The starting design is an antibody Fv that sits across a patch of helices, strands and loops on PhnG, a protein of the bacterial phosphonate C-P lyase system.

Target: MKYDADYVMCECPLEPLKGFVEEIEKDYPVRVVKSPDVCLTMVRAEDSLEKQEFYLGEVLTTECEVEVQGEAGYGLCIGEEPVRGYCIAVMDALVRCASDDRRIKEFLDGQSEAVHQSEKEEYARSLQTRVDFKLMEED

Starting design: VH: EVQLQQSGPELVKPGASVKMSCKASGYYSDKHRINWVKQSHGKSLEWIGRIRPALDQIFYNQKFKGKATLTVDKSSRTAHMELRSLTSADSALYFCVRSSDSNFGIMLYWGQGTTVTVSS VL: DILLTQSPAILSVSPGERVSFSCRASQSLLPFLHWYQQRTNGSPRLVIKYTNQLESGIPSRFSGSGSGTDFTLSINSVESEDIADYYCQQNYSFPFTFGGGTKLEIK

In silico complex, binder last:
């Protein structure tokens, strides 16, 4: 898999993710432990010079916690996306409690390829309007 | 407990506008979402829209776009809904509804409702 | 828009009986289906959230179940205070929508 599963679930199209989770739930009953919740999350960064964390800003995040066959699943994504947060939580639990179910790996691999292809297309479009950038030293 | 106090009943003429208010007693948070719901004839419930004051973001049910306008006065922490070009179809009970502290996506705290009667 | 169809329109039962309310959705909702109680002259009150989670302060005789498109609210031993209209509601997609309601009557 080229991308981390959490990244793939945050970036993949929502409708296929919803469809997969709806189908898989027929075999894996889900219990919602913490309802989807949207809140402001502090973003921190590390000062490369002093190795200290500092406040960078706040972003909306959606988080959710579920349980599948005794395994906790945690969903976190950027934005107000309660359904995506739920789906991520379900998939997180499934990769642990249903690690031998081929459908889960196959879905993640397919979505990883879709995300990678989408990013290639965005990069190609940006090259049509190329702009010179200088990297800042303190990064 | 959280109580949402809505403005009193309105008797208005067709074609007029009405603006109603909704204020939480005691506790208020910019993180909460404030929904508005129309109840016709004591049974039919329709979601009008939702405002999130912290992000200045408003979602409308397309059916009510152009009819309803949602605002929040952040200094008084009071939500408002204005209905314009009133007709008899707008006669209804209107609720404001706020999310909980632990889940901003749930309509938990309901006001007592504002009755709007459009006389012909 | 997601259509929520509640049936029956009226349930009439004796005290102590088990009663079930049905809500059918026009598409799958995952767990994003909630139940409200509205007593005469009152405001709606959340009873069950996310299909099967009992809201704080609601009696344990209430329960919820379902998945996909078919959802059920149940009261395992109806009491006189349960006389109300019951609505299902979805927050899966905008616009949020409600079912038409089911009235509970007690003989």
């Amino acid at each position: 898999m080229k991308y981390d599963a959490d990244y793939v679930m945050c970036e993949c199209p929502l409708e296929p993710l919803k469809g997969f989770v709806e189908e898989i739930e027929k075999d894996y009953p889900v219990r919602v432990v913490k309802s989807p919740d949207v809140c402001l999350t502090m973003v921190r960064a590390e000062d490369s010079l002093e190795k200290q964390e500092f406040y960078l800003g706040e972003v909306l995040t959606t988080e959710c916690e579920v349980e599948v066959q005794g395994e906790a699943g945690y969903g976190l994504c950027i934005g107000e996306e309660p359904v995506r947060g739920y789906c991520i939580a379900v998939m997180d639990a499934l990769v642990r409690c249903a690690s031998d179910d081929r459908r889960i790996k196959e879905f993640l691999d397919g979505q990883s390829e879709a995300v990678h292809q989408s990013e290639k297309e965005e990069y190609a479009r940006s090259l049509q309007t190329r702009v010179d950038f200088k990297l800042m030293e303190e990064d | 407990e959280v109580q949402l106090q809505q403005s009193g009943p309105e008797l208005v003429k067709p074609g007029a506008s009405v603006k109603m208010s909704c204020k939480a007693s005691g506790y208020y948070s910019d993180k909460h979402r404030i929904n508005w719901v129309k109840q016709s004839h004591g049974k039919s419930l329709e979601w009008i829209g939702r405002i999130r004051p912290a992000l200045d973001q408003i979602f409308y049910n397309q059916k009510f776009k152009g009819k309803a306008t949602l605002t929040v006065d952040k200094s008084s922490r009071t939500a408002h809904m204005e209905l314009r070009s009133l007709t008899s179809a707008d006669s209804a009970l209107y609720f404001c509804v706020r999310s909980s502290d632990s889940n901003f996506g749930i309509m938990l705290y309901w006001g007592q409702g504002t009755t709007v009667t459009v006389s012909s | 828009d997601i259509l929520l169809t509640q049936s029956p329109a009226i349930l009439s039962v004796s005290p102590g009986e088990r009663v079930s309310f049905s809500c059918r959705a026009s598409q799958s909702l995952l767990p994003f289906l909630h139940w409200y109680q509205q007593r005469t002259n009152g405001s709606p009150r959340l009873v069950i959230k996310y299909t099967n989670q009992l809201e704080s302060g609601i009696p344990s005789r209430f329960s919820g179940s379902g998945s996909g498109t078919d959802f059920t609210l149940s009261i395992n031993s109806v009491e006189s205070e349960d006389i109300a209209d019951y609505y299902c509601q979805q927050n899966y997609s905008f616009p949020f929508t409600f079912g038409g309601g089911t009235k509970l009557e007690i003989k």

Binder residues carry H: or L: for heavy or light chain, target residues have no prefix, and numbering is sequential along each chain. All structures, and all judgments of whether an edit strengthens, weakens or preserves binding, are computed rather than measured.

The light chain covers a largely hydrophobic surface. In CDR-L1, L:L30, L:P31 and L:F32 gather around Y86, flanked by L:Y50 on S35 and P36 and by L:Y92 on K18 and V83. The heavy chain is more polar: H:R33, H:R50 and H:R52 form salt bridges with E80, while in CDR-H3, H:N103 hydrogen-bonds to S35 and the P36 backbone and H:F104 rests on V38. Each round is compared with the reference, the best design so far.

Round 1 tries H:R52D + L:L30R + L:F32E, which is predicted to hurt binding badly. The variant cannot be placed reliably, so any explanation rests on the old contacts. An acid replaces an arginine paired with E80, and charges replace hydrophobic side chains beside Y86. Any of these could be responsible.

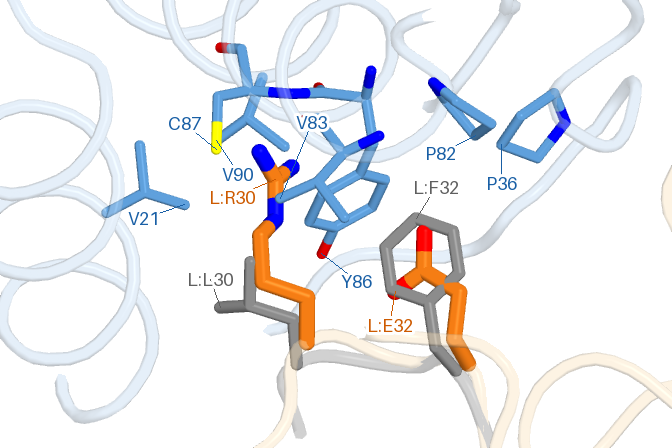
L:F32E and L:L30R are laid onto the earlier design's pose near V21, P36, V83 and Y86, with old side chains gray, new ones orange and target residues blue. Here and below, any dashes link polar atoms that lie close in one sampled model; the text follows the consensus of the predictions, so the two can differ.

In round 2, adding L:L30V + L:Y92R should make binding weaker. No dependable pose emerges. Valine may fall short of V21 and Y86, while arginine replaces a CDR-L3 tyrosine that lies against K18 and V83 and hydrogen-bonds to E22.

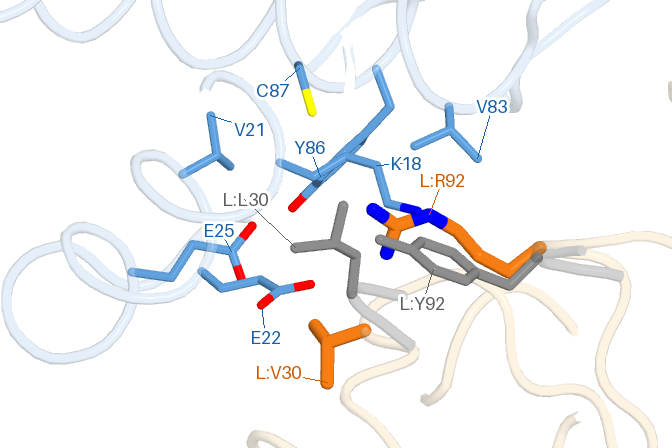
L:Y92R and L:L30V are laid onto the earlier design's pose near K18, V21, E22, V83 and Y86.

With L:Y92R alone in place in round 3, the target is expected to be engaged far worse than by the reference. The pose is again uncertain, but a positive charge plausibly suits K18 and V83 poorly. The contacts do not explain why the loss is milder alongside L:L30V.

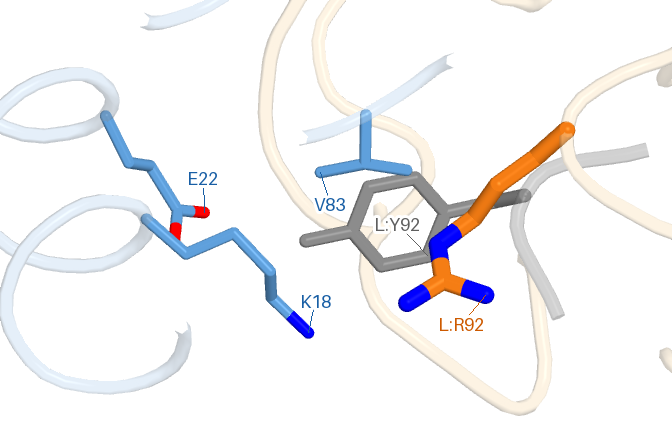
L:Y92R is shown with K18, E22 and V83.

The computed verdict on round 4, L:P31I, is greatly improved binding. Proline touches V32 and Y86; isoleucine keeps both and also reaches P36. The larger, branched side chain probably fills this hydrophobic spot more completely. This variant becomes the reference.

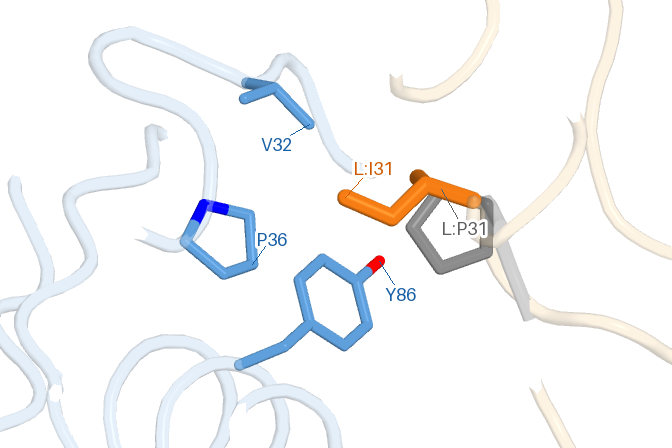
L:P31I is shown with V32, P36 and Y86.

In round 5, the H:R52V + L:L30Y + L:Y50M variant's predicted affinity sinks far below the reference. Beforehand, H:R52 only grazes L60 and E80, whereas L:L30 fits against V21, E22 and Y86, and L:Y50 covers S35 and P36. That casts suspicion on the light-chain edits, though there is no trustworthy pose to check.

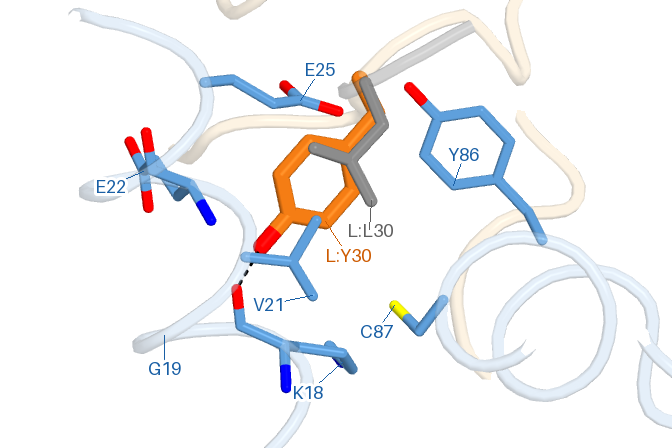
L:L30Y appears beside V21, E22, E25 and Y86.

Round 6 brings H:S102D + L:F32V, which is modelled as very harmful to binding and leaves the placement unresolved. Valine probably cannot span P36, P82, V83 and Y86 as the phenyl ring does. H:S102 lies at the edge of D37 and V38, so an aspartate there might add repulsion.

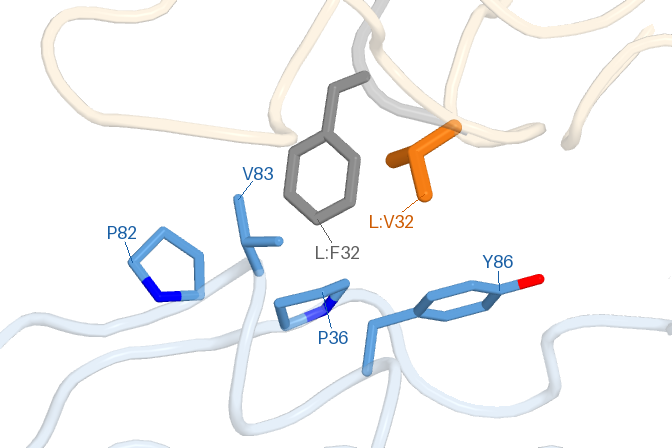
L:F32V appears among P36, P82, V83 and Y86.

Adding only L:F32T in round 7 should make binding much weaker. No convincing pose results, but this time the loss belongs to one position. Small, polar threonine seems a poor substitute for a ring nestled among P36, P82, V83 and Y86, in keeping with the variants carrying glutamate or valine here.

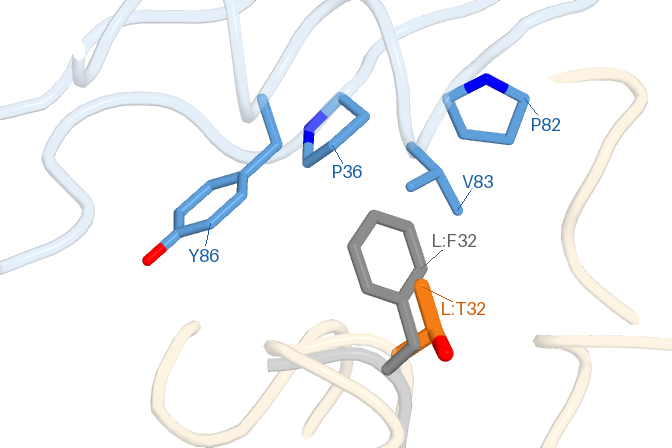
L:F32T appears among P36, P82, V83 and Y86.

With L:L30Y in place in round 8, predicted engagement is far worse than for the reference. The complex is poorly defined; my inference is that tyrosine is too bulky for the leucine's space between V21, E22 and Y86. This edit could suffice to explain round 5, without clearing its partners there.

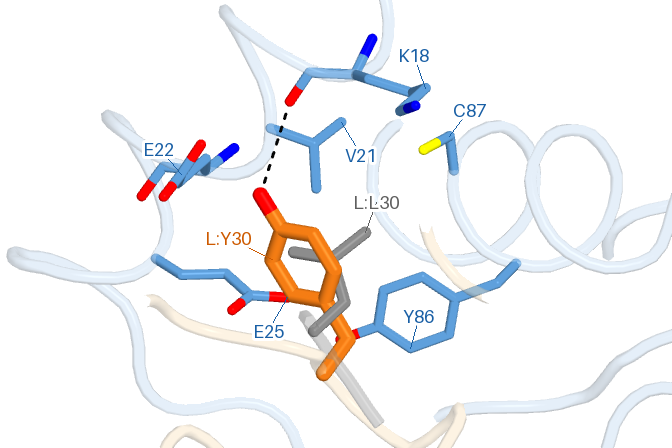
L:L30Y is drawn with K18, V21, E22 and Y86.

For round 9, H:F104I + L:Y50I + L:Y92L, the computed verdict is sharply reduced binding. Aliphatic side chains replace the rings of H:F104 on V38 and E80, L:Y50 on S35 and P36, and L:Y92 on K18 and V83. The hydroxyl available to E22 goes too. With no settled pose and simultaneous edits, the cost cannot be apportioned.

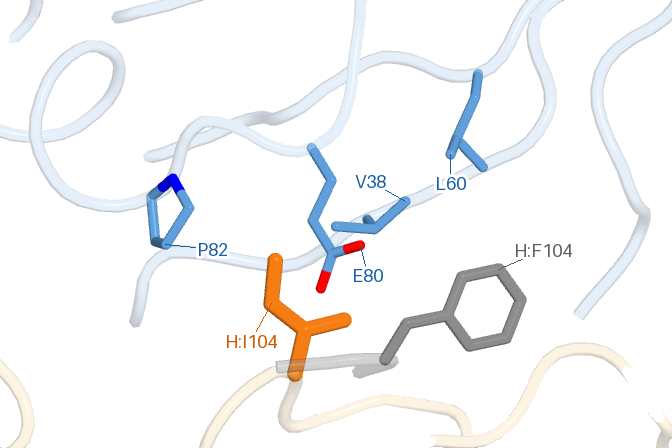
H:F104I is drawn with V38, L60, E80 and P82.

In round 10, the affinity of H:F104R + H:G105N + L:L30H is expected to fall far below the reference. The variant has no reliable placement. Arginine puts charge where a ring meets V38, and histidine puts a polar ring where leucine meets V21 and Y86. H:G105 has no stable contact to lose, although replacing glycine could alter the loop.

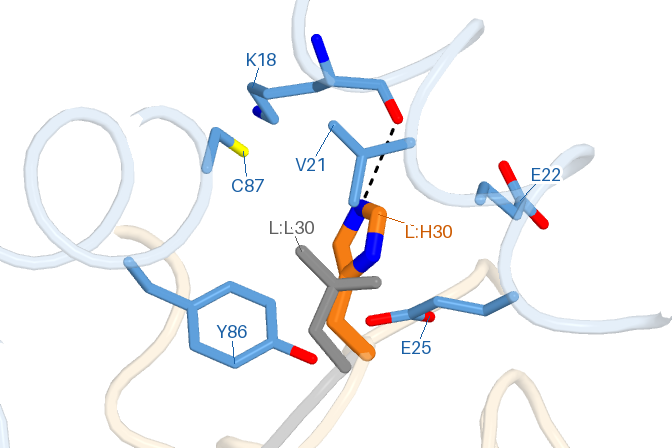
L:L30H is drawn with V21, E22, E25 and Y86.

Round 11 tries L:S28N + L:Y92M, which is predicted to leave binding about the same. Methionine keeps the packing against K18 and V83 but loses the hydrogen bond to E22. Where L:S28 simply touches E22, asparagine hydrogen-bonds to it and adds packing and a backbone hydrogen bond with K18, perhaps compensating.

The pose also shifts. H:R33 trades E80 for D37, and H:R52 gains bonds to D37 and the V38 backbone, while L:F32 leaves P82 and L:Y50 leaves S35. Neither edit is kept.

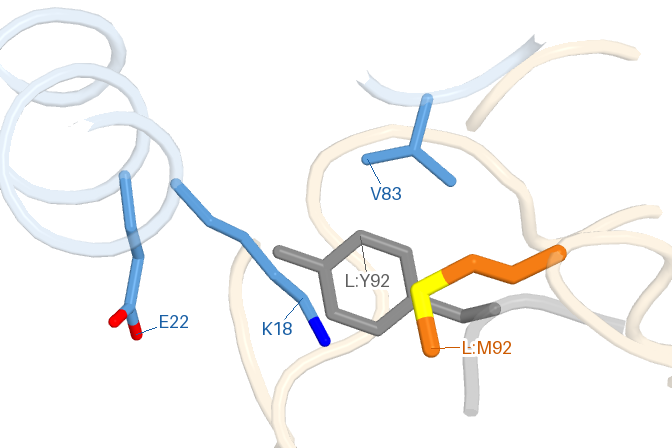
L:Y92M is shown beside K18, E22 and V83.

Adding H:R33G + H:S102N + H:G105K in round 12 should make binding little different. The H:R33 salt bridge to E80 disappears. However, H:N102 settles against D37 with a backbone-to-backbone hydrogen bond to V38, and H:K105 lies along E80 and P82 with a backbone hydrogen bond to E80. Gains in CDR-H3 may balance the loss, and the reference stands.

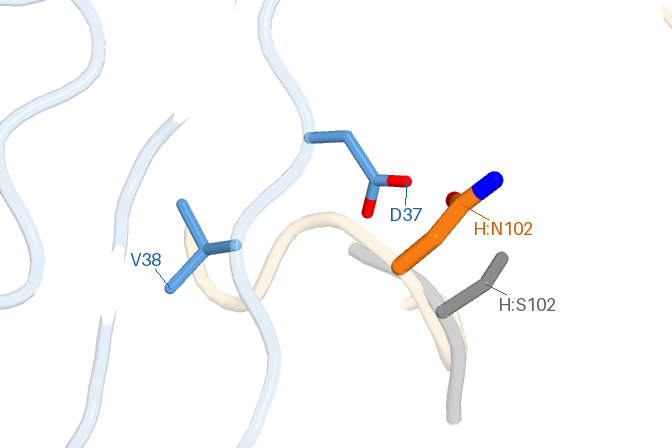
H:S102N is shown beside D37 and V38.

With H:R33A + H:F104I in place in round 13, the target is predicted to be engaged better than by the reference. Alanine gives up the E80 salt bridge. H:I104 loses the ring's contact with E80, but packs against V38 and C39 and pairs its backbone with that of V38. Nearby, H:N103 gains D37 and a hydrogen bond to the V38 backbone, and H:L55 reaches L60.

The smaller side chains may let the heavy chain settle closer to these strands, though neither edit can be credited alone. Both are carried forward, and the tyrosine replacements now look the likelier trouble in round 9.

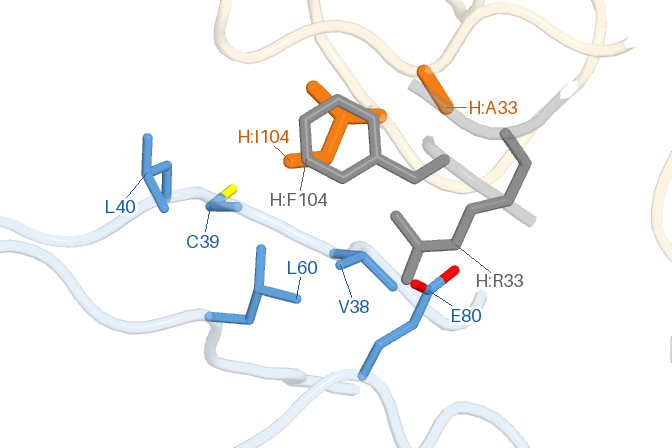
H:F104I and H:R33A are shown with V38, C39, L60 and E80.

The modelled verdict on round 14, H:N103E + L:Y92N, is reduced binding. Glutamate loses the asparagine's hydrogen bonds to the P36 and V38 backbone and only brushes S35 and D37, which may repel it. L:N92 hydrogen-bonds to K18 but gives up the tyrosine's packing and its bond to E22. H:K31 also loses L40, and H:I104 loses C39. The reference is unchanged.

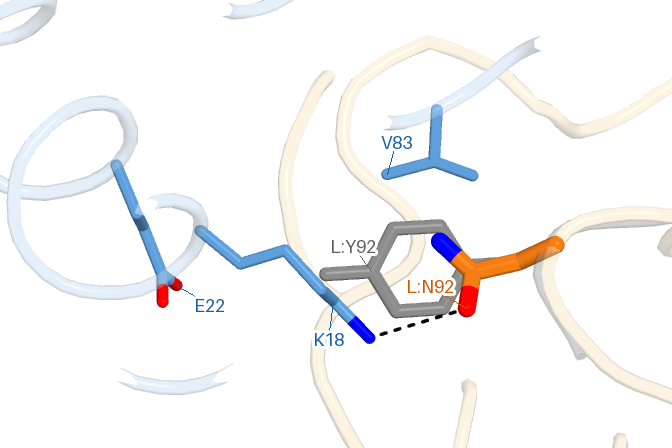
L:Y92N appears with K18, E22 and V83.

In round 15, the H:R52L + H:S102E + H:G105R variant's predicted affinity rises above the reference. H:L52 keeps the contact with L60 but drops the salt bridge that H:R52 makes to E80 in this reference. H:R105 supplies a new one and lies across V38, E80 and P82, where glycine offers almost nothing. H:E102, like the serine, stays marginal.

Elsewhere, H:K31 pairs with E58, H:L55 reaches L40 and H:N103 hydrogen-bonds to D37, while H:I104 loses C39 and L:Y92 its bond to E22. The new arginine is a tempting explanation, but no variant isolates it. All three edits are kept.

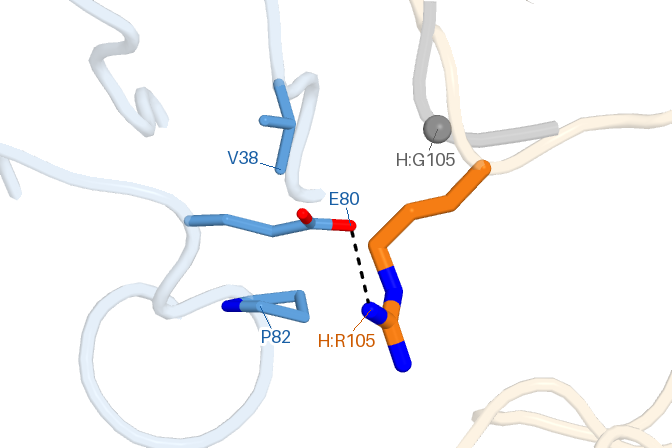
H:G105R appears with V38, E80 and P82.

The best design of the series carries L:P31I + H:R33A + H:R52L + H:S102E + H:F104I + H:G105R and is predicted to bind far better than the start.

Final design: VH: EVQLQQSGPELVKPGASVKMSCKASGYYSDKHAINWVKQSHGKSLEWIGRILPALDQIFYNQKFKGKATLTVDKSSRTAHMELRSLTSADSALYFCVRSSDENIRIMLYWGQGTTVTVSS VL: DILLTQSPAILSVSPGERVSFSCRASQSLLIFLHWYQQRTNGSPRLVIKYTNQLESGIPSRFSGSGSGTDFTLSINSVESEDIADYYCQQNYSFPFTFGGGTKLEIK

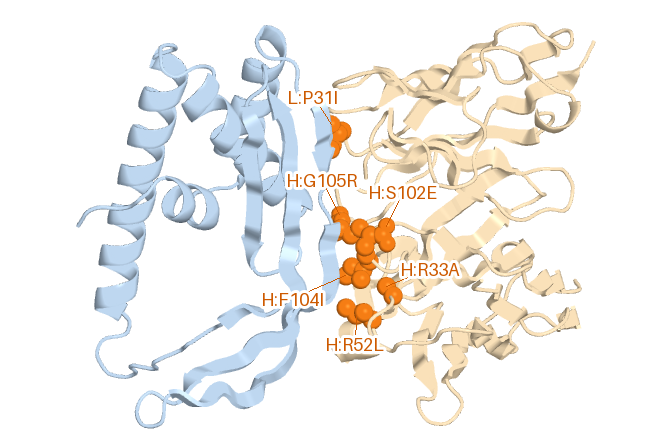
The whole final complex shows the target in pale blue, the binder in pale orange and the side chains that differ from the start as orange spheres.

Against this target, the predictions favor a closely fitted hydrophobic CDR-L1 around P36 and Y86: leucine at L:30, isoleucine at L:31 and phenylalanine at L:32. They disfavor a bulky ring at L:30 and a small or polar residue at L:32. L:92 appears to need an uncharged side chain that covers K18 and V83, such as tyrosine or, alongside L:S28N, methionine; arginine is to be avoided. L:Y50 seems worth keeping, though it is only ever replaced in combination.

For the heavy chain, where all the evidence comes from combined edits, the predictions favor H:N103 and H:I104 hydrogen-bonding to the target backbone around V38, leucines at H:52 and H:55 against the L40 and L60 surface, and H:K31 opposite E58. E80 is well served by H:R50 and H:R105, without the arginines at H:33 and H:52. An acid at H:103, beside D37, is best avoided.